Mutational analysis of a nanobody designed against an FMN reductase-like protein

The target was an NADPH-dependent FMN reductase-like domain-containing protein from Paracoccaceae, and the sequence used may represent a single domain. The site comprised parts of two helices, a strand and several nearby loops.

Target sequence: MSPTGGVSPRFRLCRKSIMTTIAIISAGTRTPSQSSALAGCFADRLQGSASSPQPHLIELRTLATSILLATLTGESDTGLRNALQCLQQADAMIMVTPLHNGSYSGLFKMFVDPIEPDAIRSKPVLLAASGGTTRASLALDGPVRSLFGCLRALVAPTVVLATPADWAGPGTPGPELGDRIARASDEIAALIGGLTP

Starting nanobody sequence: QVQLVESGGGLVQAGGSLRLSCAASGFTLSDYASRWYRQAPGKEREWVAAITSLRGSTYYADSVKGRFTISRDNAKNTVYLQMNSLKPEDTAVYYCNVTEVRNVPPFENYWGQGTQVTVSA

Both the complexes and the binding outcomes described here were predicted by modelling, not measured. Residues were numbered sequentially along each chain, without an antibody numbering scheme. Each mutant was compared with the parent sequence, meaning the best design up to that point.

In the starting model, the binder's CDR2 loop lay against the target helix bearing Asp44 and Gln47. CDR3 formed backbone hydrogen bonds with the target strand at Leu57 and reached a second helix around Asn82 and Cys86.

The CDR3 mutations N97L and P106S were together predicted to weaken binding. Binder Asn97 had only grazed target Gln54, as binder Pro106 had target Asn82, and the mutant could not be placed reliably. Such slight contacts did not explain the loss, although removing a proline may have loosened the loop.

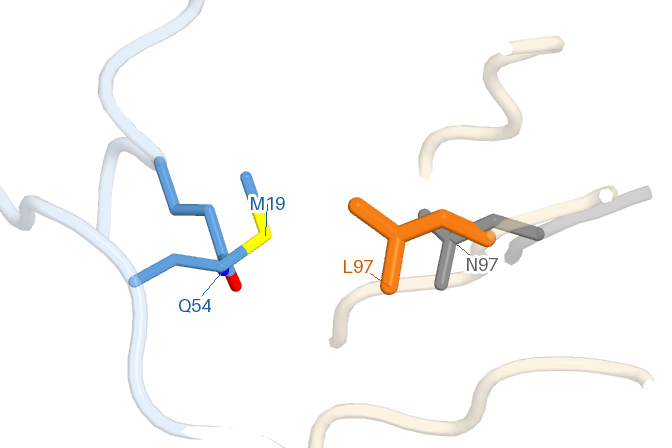
N97L is shown near target Met19 and Gln54, with the old side chain in gray, the new one in orange and target residues in blue. Each close-up shows one of several predicted models, with close polar atoms joined by dashes; the description keeps to bonds found in a majority of the models.

With T99F, V101T and N109D in CDR3, computed binding went up. Phe99 gave up the threonine's hydrogen bond to target Gln54 but lay against both Gln54 and Pro55. Thr101 kept the backbone pairing with target Leu57 and added contact with Gln47. Whereas Asn109 had merely brushed target Met19, Asp109 formed a salt bridge with target Arg12 and a hydrogen bond with Gln54. The binder also shifted, bringing its Arg35 to the backbone of target Leu46 and Ser52. A broader nonpolar surface and a complementary charge may both have helped, but neither was tested alone. All three mutations were carried forward.

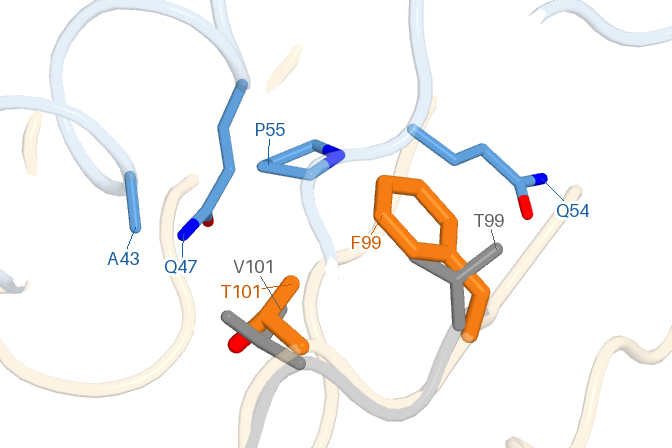
V101T and T99F are shown with target Ala43, Gln47, Gln54 and Pro55.

Combining P105D with F107Y sent computed binding sharply down. Binder Pro105 had rested on target Ile58, Asn82, Ala83 and Cys86, and binder Phe107 on target His56, Ile58 and Cys86. No dependable arrangement emerged for the mutant. This largely nonpolar patch probably offered little compensation for burying a carboxylate or a hydroxyl.

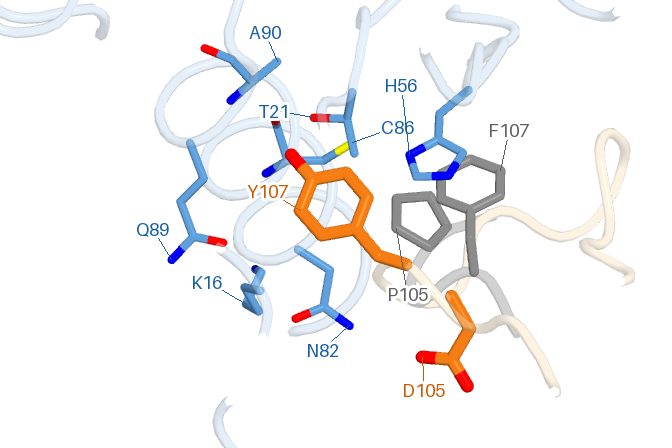
F107Y and P105D are laid onto the parent's pose, near target His56, Asn82 and Cys86.

The pair R55K and F99Y was predicted to weaken binding greatly. Lys55 in CDR2 retained the arginine's hydrogen bond to the backbone of target Gly171, and Tyr99 still covered target Gln54 and Pro55. The losses lay elsewhere: binder Arg35 let go of target Leu46 and Gln47, and binder Tyr37 no longer leaned on target Ser52. The added hydroxyl may have disturbed these neighbours, but the lysine could not be excluded as a cause.

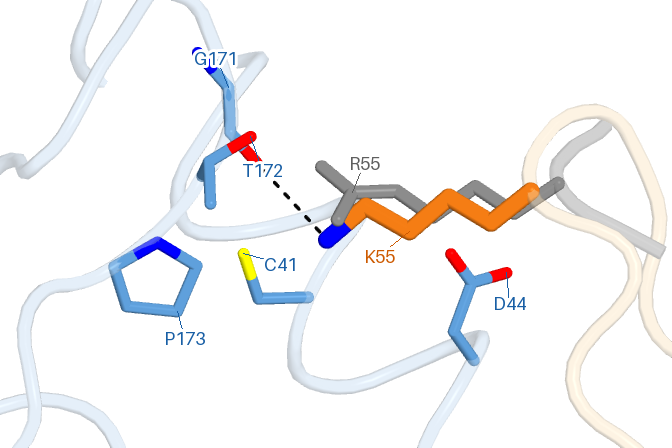
R55K is shown with target Cys41, Asp44 and Gly171.

Computed binding fell steeply with T52E, S53A and F99A. Binder Thr52 had hydrogen-bonded to target Asp44 and touched Gln47, binder Ser53 had bonded to Gln47 through its backbone, and Phe99 had covered target Gln54 and Pro55. The mutant's placement was uncertain. Repulsion between the new glutamate and target Asp44 was a plausible cause, as was the space left by the missing ring.

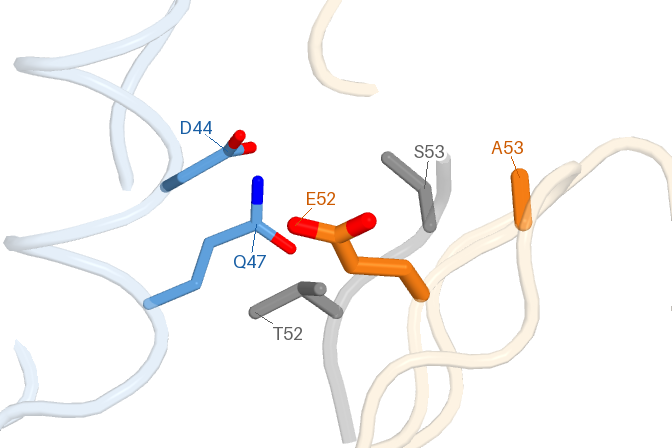
T52E and S53A are shown with target Asp44 and Gln47.

D31N in CDR1 and V104P in CDR3 were together predicted to strengthen binding. Position 31 made no lasting target contact in either form, and Pro104 lost the valine's faint contact with target Thr62. Binder Tyr37 gained a hydrogen bond to target Ser52, while binder Pro105 left target Cys86. These changes gave no clear explanation, though proline may have stiffened CDR3 in a useful shape. Both mutations entered the parent sequence.

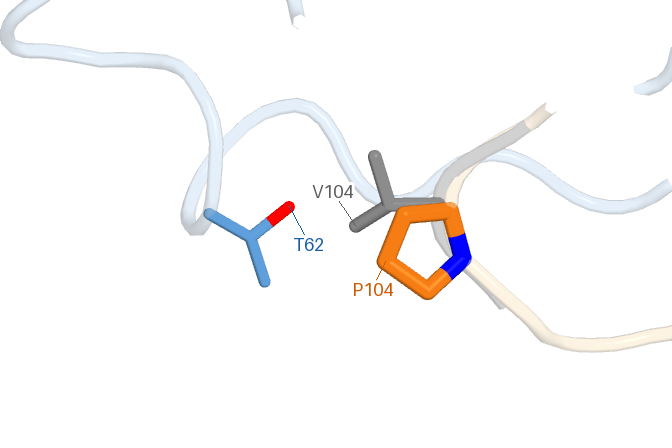
V104P is shown near target Thr62.

For the CDR2 mutant carrying T52K and R55Y, computed binding went far down. Thr52 had sat against target Asp44 and Gln47, and Arg55 had touched Asp44 while bonding to the backbone of target Gly171. Modelling found no convincing complex for the mutant. Although lysine could complement an aspartate, it may have been too long for this space, and tyrosine may have been a poor substitute for the arginine.

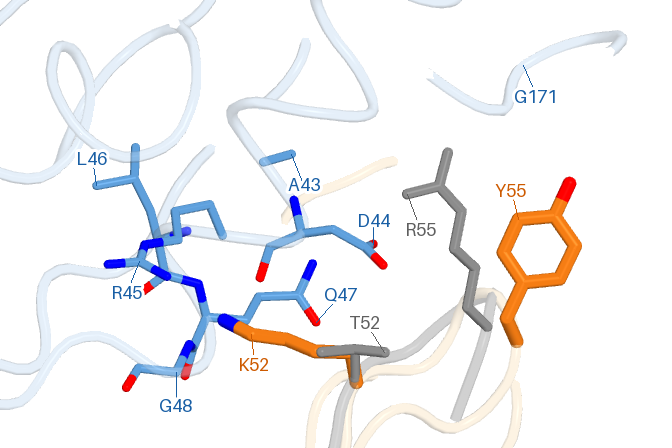
R55Y and T52K are laid onto the parent's pose, near target Asp44, Gln47 and Gly171.

The single mutation R102Y raised computed binding. Tyr102 lay against target Leu57, as the arginine had, but the binder settled differently. Its Phe99 now reached target Gln47, and its Thr101 exchanged simple contact with Gln47 for hydrogen bonds to that residue and to the backbone of target Pro55. An aromatic ring on the leucine may have seated CDR3 better along the strand. R102Y was retained.

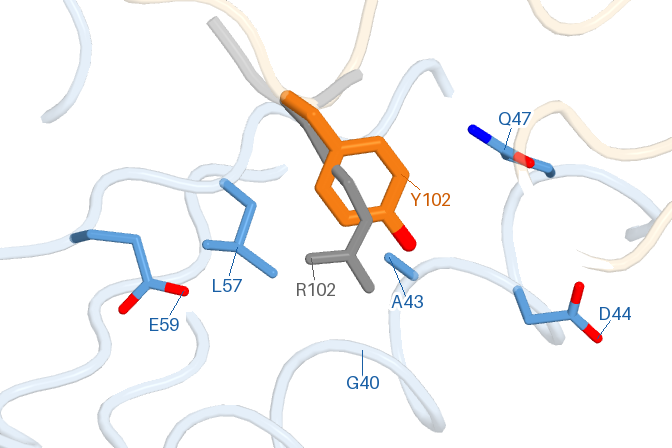
R102Y is shown with target Ala43, Gln47, Leu57 and Glu59.

T101M with Y110W was predicted to weaken binding substantially. Met101 kept the backbone pairing with target Leu57 and touched Ala43, Gln47 and Pro55, but lacked the threonine's side-chain hydrogen bonds. Trp110 lost the tyrosine's marginal contact with target Arg15. The binder moved, and its Tyr37 parted from target Ser52. The longer methionine may have displaced the loop, although its effect was not isolated.

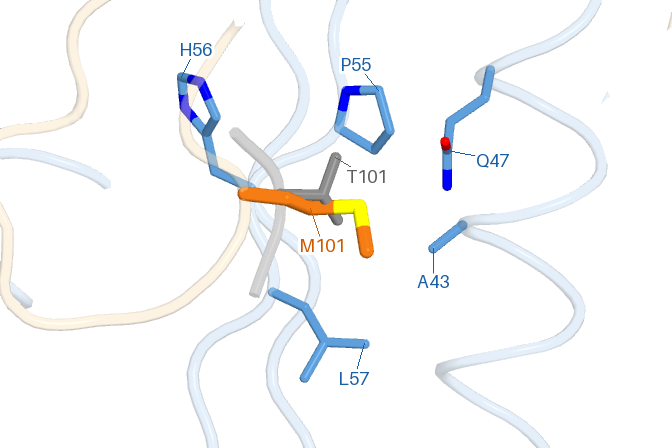
T101M is shown with target Ala43, Gln47, Pro55 and Leu57.

A large drop in computed binding followed F99R, Y102V and F107N. Phe99 had covered target Gln47, Gln54 and Pro55, Tyr102 had met target Leu57, and Phe107 had met target His56 and Cys86. The mutant had no reliable binding orientation, probably because replacing all three rings removed much of the surface that CDR3 laid on the target.

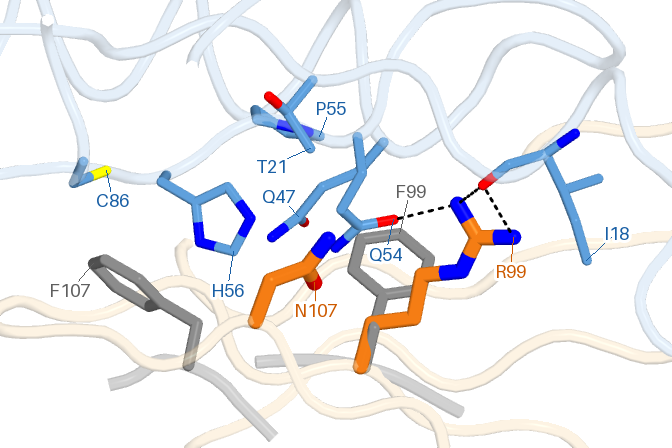
F99R and F107N are shown with target Gln47, Gln54, Pro55, His56 and Cys86.

Together, T52Q and F99H lowered computed binding markedly. The mutant could not be positioned with confidence, leaving no clear replacement for the contacts of Thr52 with target Asp44 and Gln47, or of Phe99 with target Gln47, Gln54 and Pro55. Glutamine may have been too long for the first site, and histidine too polar for the second.

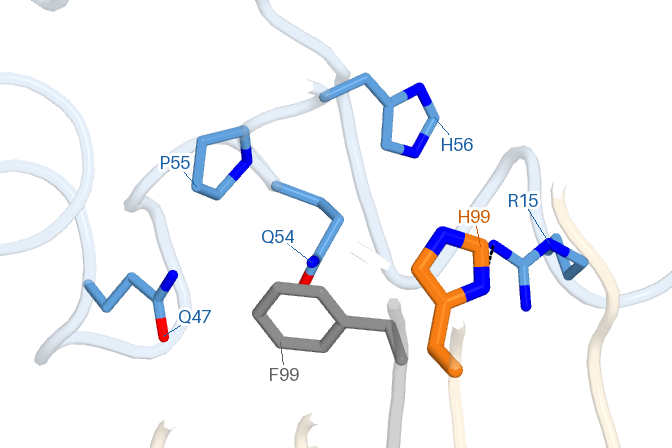
F99H is shown with target Gln47, Gln54 and Pro55.

On its own, Y102D was predicted to weaken binding greatly. Asp102 scarcely reached target Leu57, and the binder shifted. The contacts gained with tyrosine disappeared: binder Phe99 left target Gln47, and binder Thr101 lost its hydrogen bonds to target Gln47 and Pro55. This reversal suggested that a large side chain against the leucine supported the neighbouring CDR3 contacts, a role that a short, charged one filled poorly.

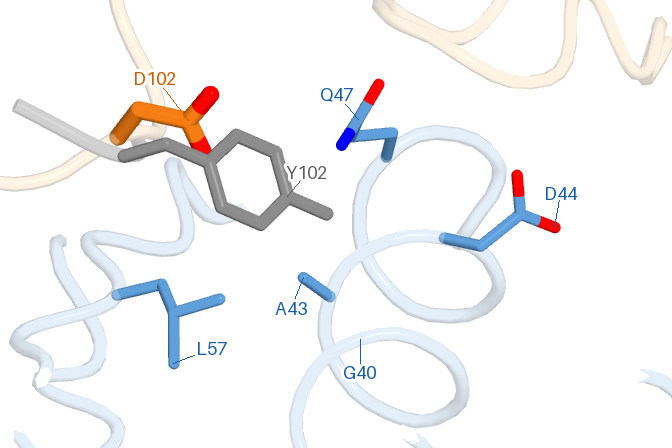
Y102D is shown with target Asp44, Gln47 and Leu57.

When T52S, R55G and Y102R were combined, computed binding went sharply down. Ser52 and Gly55 held no steady contacts, whereas their predecessors had both engaged target Asp44. In the shifted complex, binder Ala33 and Ser53 also lost target Gln47, although Arg102 still met target Leu57. Trimming CDR2 probably loosened its hold on the helix, compounding the return to the less favoured arginine.

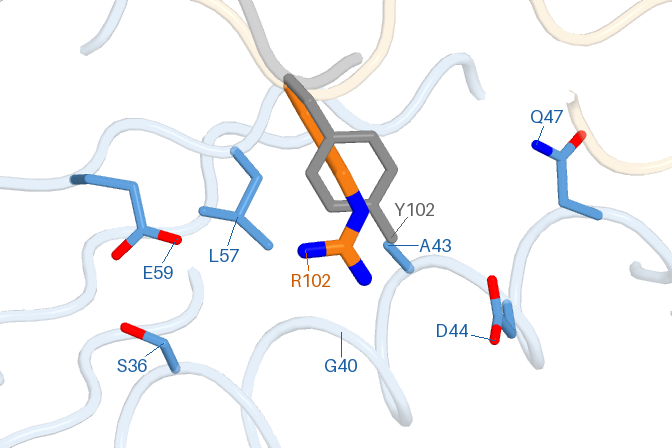
Y102R is shown with target Asp44, Gln47, Leu57 and Glu59.

The mutations R35K and Y59D were predicted to weaken binding severely. Binder Arg35 had hydrogen-bonded to the backbone of target Leu46, Gln47, Ser52 and Pro53, whereas Lys35 only skimmed Gln47 and Ser52. Binder Tyr59 had bonded to target Asp44 and rested on Gly48, whereas Asp59 made only glancing contacts, and the binder moved. Lysine preserved the charge but presumably could not span the backbone carbonyls as the broad guanidinium group had. Asp59 may also have been repelled by target Asp44.

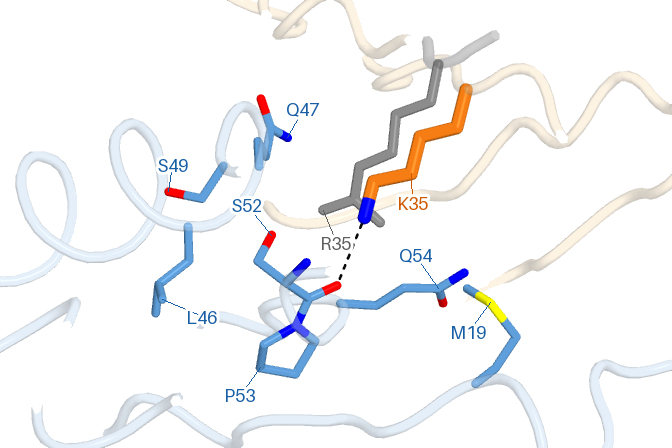
R35K is shown with target Leu46, Gln47, Ser52 and Pro53.

E108T left computed binding essentially unchanged. Neither side chain made a persistent target contact, which may explain the tolerance. As the binder shifted, its Asp109 gained packing against target Gln54 and its Trp111 lost target Phe11. The mutation was not kept.

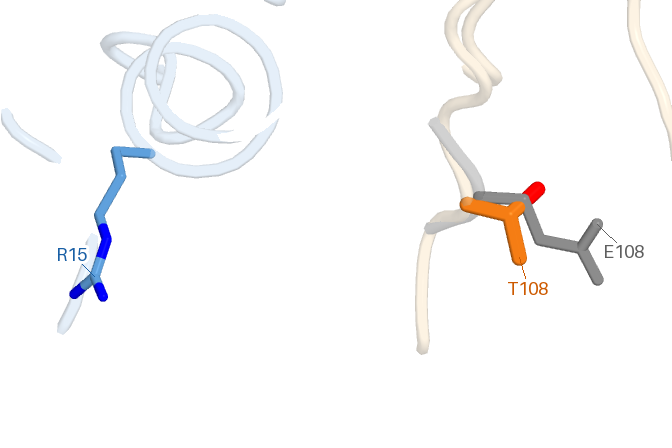
E108T is shown near target Arg15.

With S53T, N103L and D109L, computed binding dropped considerably. Thr53 preserved the serine's hydrogen bonds to target Gln47, and position 103 remained at the fringe of target Leu57. Leu109, however, exchanged the aspartate's hydrogen bonds to target Ser17 and Gln54 for contact with Met19, and the binder shifted. Losing these polar links was the likeliest cause, though it was not tested separately.

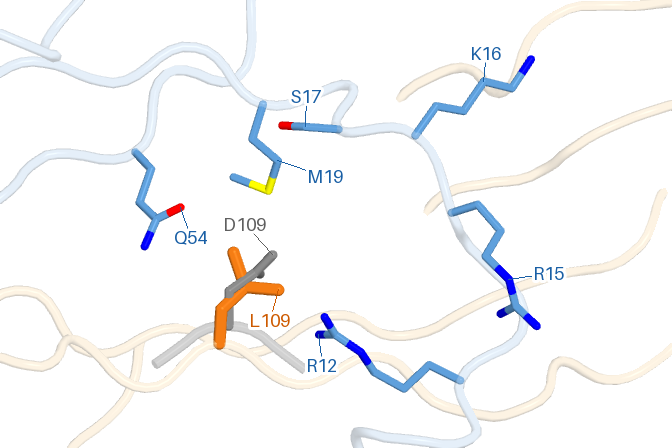
D109L is shown with target Arg12, Ser17, Met19 and Gln54.

The best design overall carried D31N, T99F, V101T, R102Y, V104P and N109D. Its interface was modelled with confidence, and its computed binding was far above that of the starting nanobody.

Final nanobody sequence: QVQLVESGGGLVQAGGSLRLSCAASGFTLSNYASRWYRQAPGKEREWVAAITSLRGSTYYADSVKGRFTISRDNAKNTVYLQMNSLKPEDTAVYYCNVFETYNPPPFEDYWGQGTQVTVSA

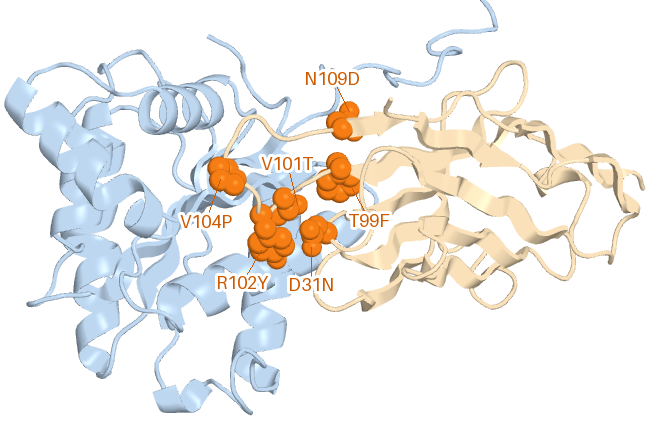
The final complex is shown with the target in pale blue, the binder in pale orange and the side chains that differ from the start as orange spheres.

Taken together, the predictions favoured a CDR3 that paired its backbone with target Leu57 and covered the surrounding surface with rings: Phe99 on target Gln47, Gln54 and Pro55, Tyr102 on Leu57, Pro105 on Asn82 and Ala83, and Phe107 on His56 and Cys86. They also favoured a small hydrogen-bonding threonine at binder position 101 and an aspartate at 109 facing target Ser17 and Gln54. Outside CDR3, the preferred binder used Arg35 to grip the target backbone, with Tyr37 beside it on target Ser52. A compact Thr52, together with Ser53, Arg55, Ser57 and Tyr59, supplied polar partners for the target helix around Asp44 and Gln47.

The predictions disfavoured aspartate at binder position 102, the only contact position varied alone. Less certainly, because the mutations came in groups, they argued against long side chains at 52 and 101, polar or small replacements for Phe99, added polarity at 105 and 107, and leucine at 109. Even conservative changes, such as lysine for Arg35 or Arg55, appeared only in mutants predicted to bind much more weakly.